# Nanobody variants against a fungal HMG box protein

Target, a fungal HMG box domain-containing protein: MPKDETKRPRDRKKKDPNAPKRAMSAYMFFANEQRETVREENPGIAFGQVGKVLGEKWRALTTEEKAPYEKMAQDDKKRYEADKAKYNGTV

Starting nanobody, numbered sequentially along the chain: EVQLVESGGGLVQPGRSLTLSCAASGFTFYILEMGWYRQAPGKQRELVAAIGILTTKYADSVKGRFTISRDNAKNSIYLQMNSLRPEDTALYYCAARGLREPDQRYWGQGTQVTVSS

The predicted pose of the binder on its target:
Amino acid sequence: MPKDETKRPRDRKKKDPNAPKRAMSAYMFFANEQRETVREENPGIAFGQVGKVLGEKWRALTTEEKAPYEKMAQDDKKRYEADKAKYNGTV
Amino acid sequence: EVQLVESGGGLVQPGRSLTLSCAASGFTFYILEMGWYRQAPGKQRELVAAIGILTTKYADSVKGRFTISRDNAKNSIYLQMNSLRPEDTALYYCAARGLREPDQRYWGQGTQVTVSS
Repeated sequence: MPKDETKRPRDRKKKDPNAPKRAMSAYMFFANEQRETVREENPGIAFGQVGKVLGEKWRALTTEEKAPYEKMAQDDKKRYEADKAKYNGTV
Repeated sequence: EVQLVESGGGLVQPGRSLTLSCAASGFTFYILEMGWYRQAPGKQRELVAAIGILTTKYADSVKGRFTISRDNAKNSIYLQMNSLRPEDTALYYCAARGLREPDQRYWGQGTQVTVSS
């Protein structure tokens, strides 16, 4: 591709509601699923303690139990890369 | 468009069984959790059962009688309801939580279950 390098509209990406959402990690998917359960099981739990409990639960999972979240993270990374390419005008 | 379509409701006698189904379509993102909620006249909507990636939950009032299951290939869940009682009478809603906004639920229109002699 000839490239004169035109500037990319990078500032729009930071402020633009159409900018692609960043990829989420396997832990983030786990945390999103389990946060409600942690609160239900621990009524009155302080905000900072919810994250601590979630982290402990994540670390206690076996490799096989983590696998579905790792698959989601891999797929979301592919989604993010495709969305980023479209947003930047590459595709 | 995101849609959840319930089926399987009806009128049944106490002690009998019924299976509810819910099919999800139009989702462009991973579904973290699907579940069944119910609302009887004059009461608040309450959780009946939910199934996530690793978690299955039941309301205390249905444990041992109801079983939730999930068929990921069809994006569907089922609720097997055994030993039905009049207090199970309610409008049953399918619900789903998406990956990125886990506090936001999508809802179906509901299917009526009536348990009466």

All structures and binding effects described here are computed predictions, not measurements.

Step 1. Q: Binder Ile53 lies against target Glu33, Pro68, Tyr69 and Met72, and its backbone hydrogen-bonds to that glutamate. Is the binder improved by Ile53→Leu? A: It appears not; predicted binding hardly changes. Leucine keeps the backbone bond but leaves Pro68 and Tyr69, and binder Thr55 loses its hydrogen bond to target Gln34. Either hydrophobic shape seems acceptable, and the starting design remains the running best.

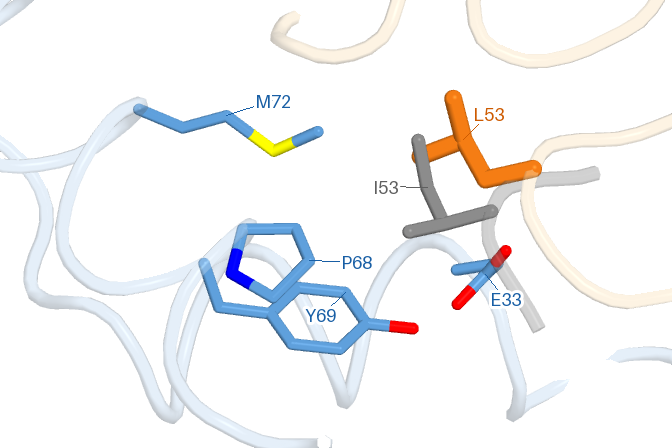
Ile53→Leu beside target Glu33, Pro68, Tyr69 and Met72, with the old side chain gray, the new one orange and target residues blue. The close-ups each come from a single predicted structure, whose polar contacts are dashed; the description keeps to bonds found in a majority of the models.

Step 2. Q: At the same site, beside target Glu33, Pro68, Tyr69 and Met72, does Ile53→Thr give the target a stronger partner? A: Yes, a far stronger one is predicted, and it becomes the running best. Threonine keeps the backbone bond and the packing against Pro68, Tyr69 and Met72, while adding a side-chain hydrogen bond to target Glu33. It probably suits this mixed surface by offering both a hydroxyl and a methyl group.

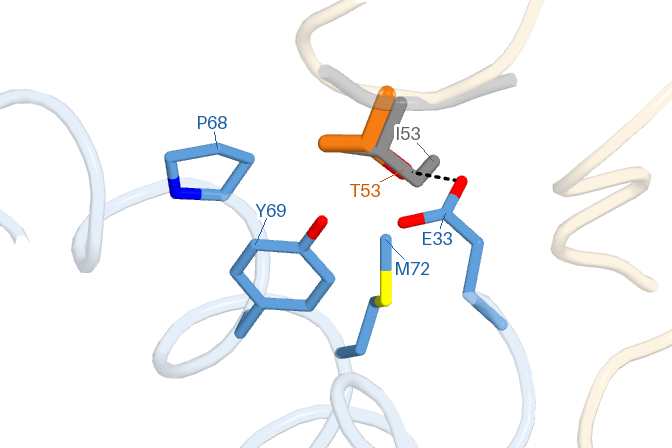
Ile53→Thr with target Glu33, Pro68, Tyr69 and Met72.

Step 3. Q: Binder Leu54 rests on target Leu61, Glu65 and Tyr69. Binder Arg100 forms a salt bridge with target Asp76, hydrogen-bonds to the Arg22 backbone and touches Met24 and Phe29. With Leu54→Val + Arg100→His, does the binder become less sticky? A: Yes, far less sticky in the prediction. Valine reaches only Tyr69, while histidine meets target Lys21 and Met24 without arginine's polar bonds. Both replacements may be too short, though their effects cannot be separated.

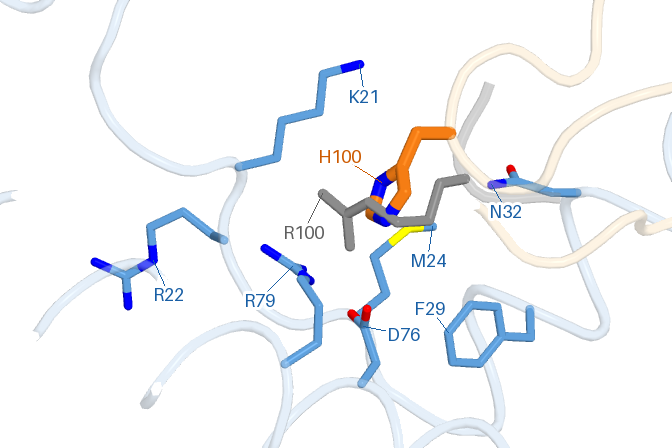
Arg100→His near target Lys21, Arg22, Met24 and Asp76.

Step 4. Q: Binder Leu32 has no lasting target contact in the running best. What verdict would you give Leu32→Ile? A: Unfavourable; predicted binding goes down. Isoleucine touches target Asn32 and Glu33, and binder Leu99 moves from target Glu33 to Met24 and Phe29. These contacts do not explain the loss; branching next to the backbone may strain the CDR1 loop.

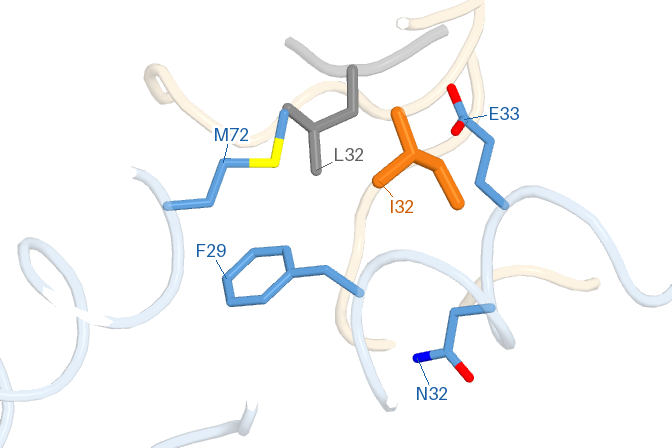
Leu32→Ile with target Phe29, Asn32, Glu33 and Met72.

Step 5. Q: Binder Arg105 makes a salt bridge with target Glu36. Is the binder improved by Arg105→Lys? A: It appears not; computed binding stays about level, so arginine is kept. Lysine retains the positive charge but finds no stable partner, which suggests that this bridge contributes little.

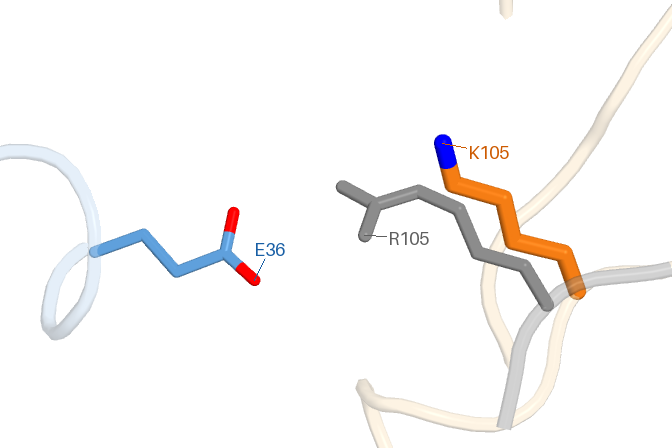
Arg105→Lys and target Glu36.

Step 6. Q: Binder Leu54 covers target Leu61, Glu65 and Tyr69. Could you check whether Leu54→Pro makes a stronger partner than the running best? A: The prediction is for a weaker one. The binder shifts on the target, proline meets target Thr37, and binder Thr53 loses its hydrogen bonds to target Glu33 and its contact with Pro68. Proline's rigid ring and missing backbone NH probably distort this part of CDR2.

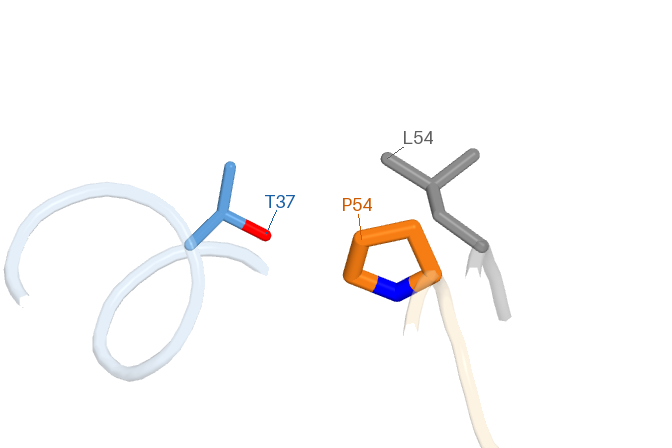
Leu54→Pro near target Thr37, with the old binder overlaid on the new pose.

Step 7. Q: Binder Arg100 bonds to target Asp76 and Arg22, and binder Pro102 leans on target Asn32. Does Arg100→Leu + Pro102→Asn make the binder less sticky? A: Yes, it is predicted to hold less well. Neither new residue settles against the target, and the backbone of binder Leu99 loses its hydrogen bond to Asn32. New contacts from binder Tyr30 and Leu32 apparently fail to compensate. Losing arginine is a plausible cause, but Pro102 may matter too.

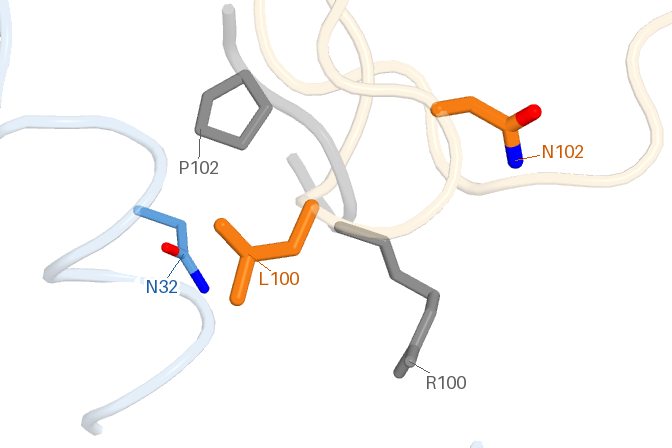
Arg100→Leu + Pro102→Asn near target Asn32, with the old binder overlaid on the new pose.

Step 8. Q: Binder Arg97 hydrogen-bonds to the target backbone at Asn32 and Glu33. What is the verdict on Arg97→Ser? A: Unfavourable; modelled binding falls. Serine makes no consistent contact, probably because it is too short to reach the helix. It also removes a positive charge facing an acidic stretch of the target.

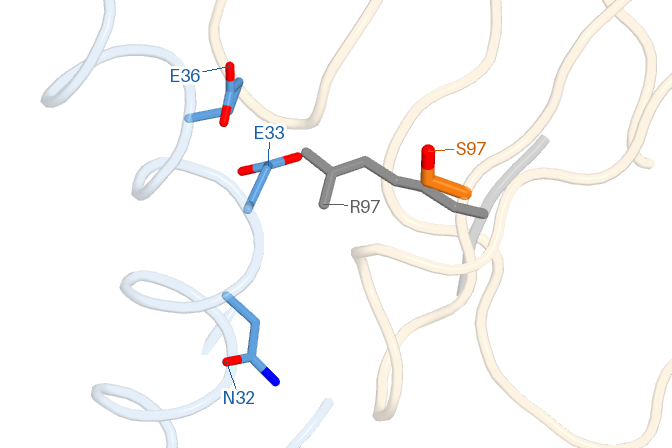
Arg97→Ser with target Asn32, Glu33 and Glu36.

Step 9. Q: Binder Arg100 spans target Arg22, Met24, Phe29 and Asp76. Is the binder improved by Arg100→Val alone? A: It appears not; predicted binding worsens. Valine touches only target Lys21, and binder Leu99 again loses its bond to target Asn32. As the histidine and leucine variants also suggest, the site seems to favor arginine's reach and charge, despite the nearby positive charge of target Arg79.

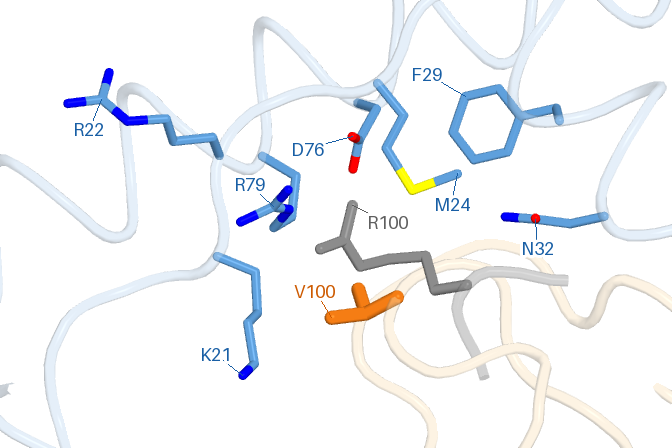
Arg100→Val near target Lys21, Arg22, Met24, Asp76 and Arg79.

Step 10. Q: Binder Leu32 lacks a regular partner, while binder Leu99 touches target Glu33 and bonds through its backbone to Asn32. Does Leu32→Gly + Leu99→Phe give the target a stronger partner? A: Yes, a stronger one by prediction, and both mutations join the running best. Phenylalanine keeps the backbone bond and lies across target Phe29, Glu33 and Met72, while glycine only grazes that glutamate. The binder's own Phe29 also reaches target Phe29, Met72 and Asp75. Glycine may make room for the new ring, but neither mutation is tested alone.

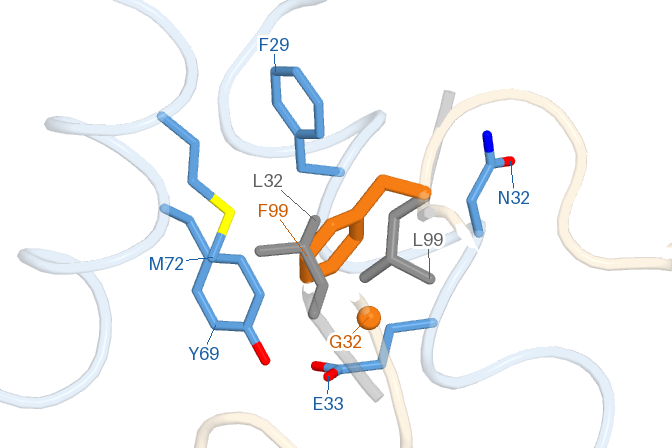
Leu32→Gly + Leu99→Phe with target Phe29, Asn32, Glu33, Tyr69 and Met72.

Step 11. Q: Binder Phe29 now sits against target Phe29, Met72, Asp75 and Asp76. With Phe29→Asn, does the binder become less sticky? A: No, it is predicted to be about equally sticky, and the running best stands. Asparagine merely brushes target Arg79, so the ring's contacts appear dispensable, however extensive they look.

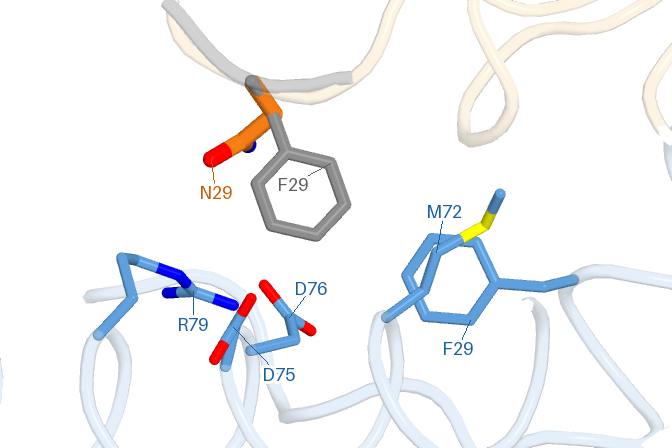
Binder Phe29→Asn near target Phe29, Met72, Asp75, Asp76 and Arg79.

Step 12. Q: Binder Arg105 still pairs with target Glu36. How would you judge Arg105→Pro? A: Neutral; predicted binding is essentially flat, and the mutation is not kept. Proline gives up both the contact and the charge. Together with the lysine result, this suggests that the interface depends little on position 105.

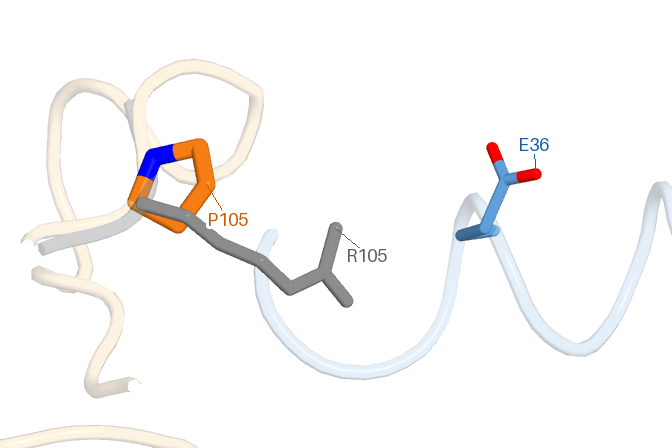
Arg105→Pro and target Glu36.

Step 13. Q: Binder Gly98 has no persistent contact, and binder Phe99 covers target Phe29, Glu33 and Met72. Is the binder improved by Gly98→Ser + Phe99→Leu? A: It appears not; computed binding worsens. Serine finds no partner, leucine touches the same residues as phenylalanine, and binder Phe29 loses packing. Leucine may fill the patch less fully, or serine may restrict a CDR3 shape that glycine allows; the pair leaves this unresolved.

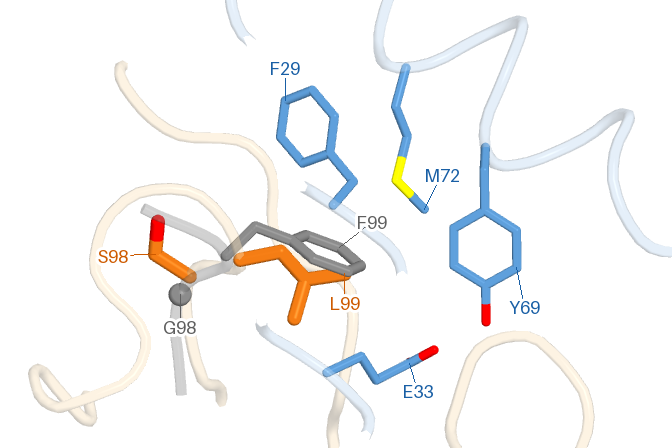
Gly98→Ser + Phe99→Leu with target Phe29, Glu33, Tyr69 and Met72.

Step 14. Q: Binder Thr53 hydrogen-bonds to target Glu33 and touches Pro68 and Tyr69, while binder Lys57 forms a salt bridge with target Glu40. Does Thr53→Lys + Lys57→Leu make a stronger partner than the running best? A: No, a far weaker one is predicted. Lys53 retains the packing and backbone bond but lacks the side-chain hydrogen bond, and Leu57 only skims target Thr37, Glu40 and Glu41. The lost polar pairings probably account for the drop, in unknown shares.

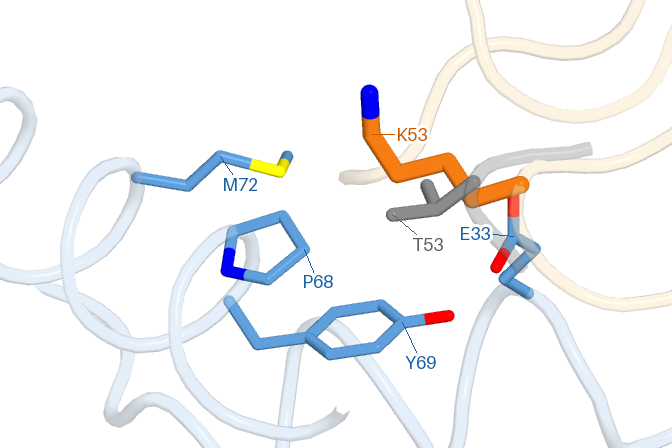
Thr53→Lys with target Glu33, Pro68, Tyr69 and Met72.

Step 15. Q: In the running best, binder Arg97 forms a salt bridge with target Glu36. Does Arg97→Gly leave the binder less sticky? A: Yes, its modelled grip weakens. Glycine makes no lasting contact, and a new bridge from binder Glu101 to target Lys21 does not make up the difference. As with serine, the likely problem is losing a long, positive side chain beside the acidic helix.

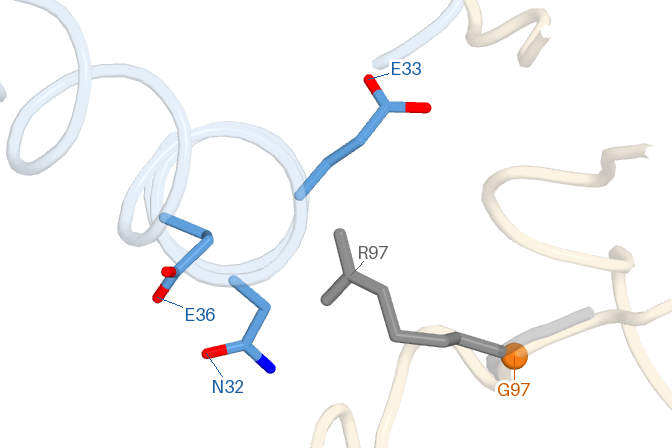
Arg97→Gly with target Asn32, Glu33 and Glu36.

Step 16. Q: Binder Tyr30 rests on target Met72 and Asp75, hydrogen-bonding to the latter. What verdict would you give Tyr30→Val? A: Favourable; predicted binding goes up, and this becomes the running best. Valine has no stable target contact and binder Phe29 loses packing, while binder Arg97 regains a hydrogen bond to the backbone of target Glu33. The contacts do not clearly explain the gain, though a smaller residue may let CDR3 settle better.

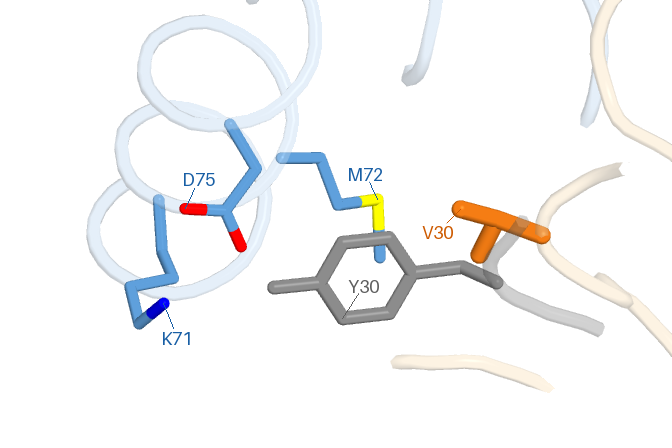
Tyr30→Val near target Lys71, Met72 and Asp75.

The overall best carries Tyr30→Val + Leu32→Gly + Ile53→Thr + Leu99→Phe and is predicted to bind far better than the starting design.

Its sequence: EVQLVESGGGLVQPGRSLTLSCAASGFTFVIGEMGWYRQAPGKQRELVAAIGTLTTKYADSVKGRFTISRDNAKNSIYLQMNSLRPEDTALYYCAARGFREPDQRYWGQGTQVTVSS

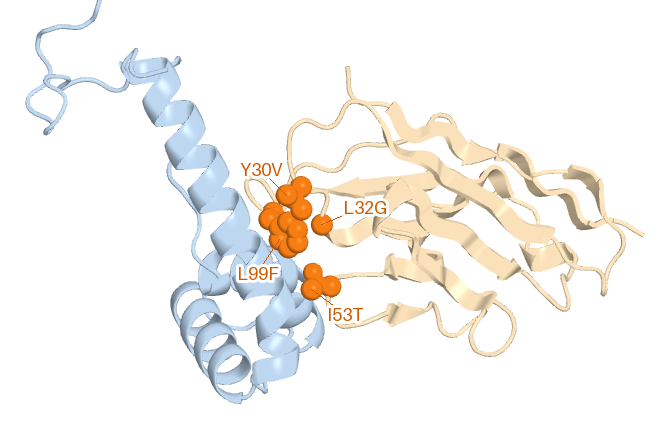
The whole final complex, with the target pale blue, the binder pale orange and side chains that differ from the start as orange spheres.

The predictions favor an interface carried by the binder's CDR2 and CDR3. In CDR2, that means a small hydrogen-bond donor, threonine, at 53 for target Glu33, and leucine at 54 for target Leu61 and Tyr69. In CDR3, it means long, positive arginines at 97, for the acidic helix, and at 100, for target Asp76 and the Arg22 backbone. Lysine at 57 facing target Glu40, and phenylalanine at 99 over target Phe29 and Met72 alongside binder Gly32, are also favored, though only on evidence from paired mutations.

In the binder's CDR1, valine is preferred to tyrosine at 30, while position 29, like 105 in CDR3, tolerates the replacements tried. The predictions argue against proline at 54, isoleucine at 32, and shorter, uncharged residues at 97 or 100. They also caution against judging a side chain only by how much of the target it touches.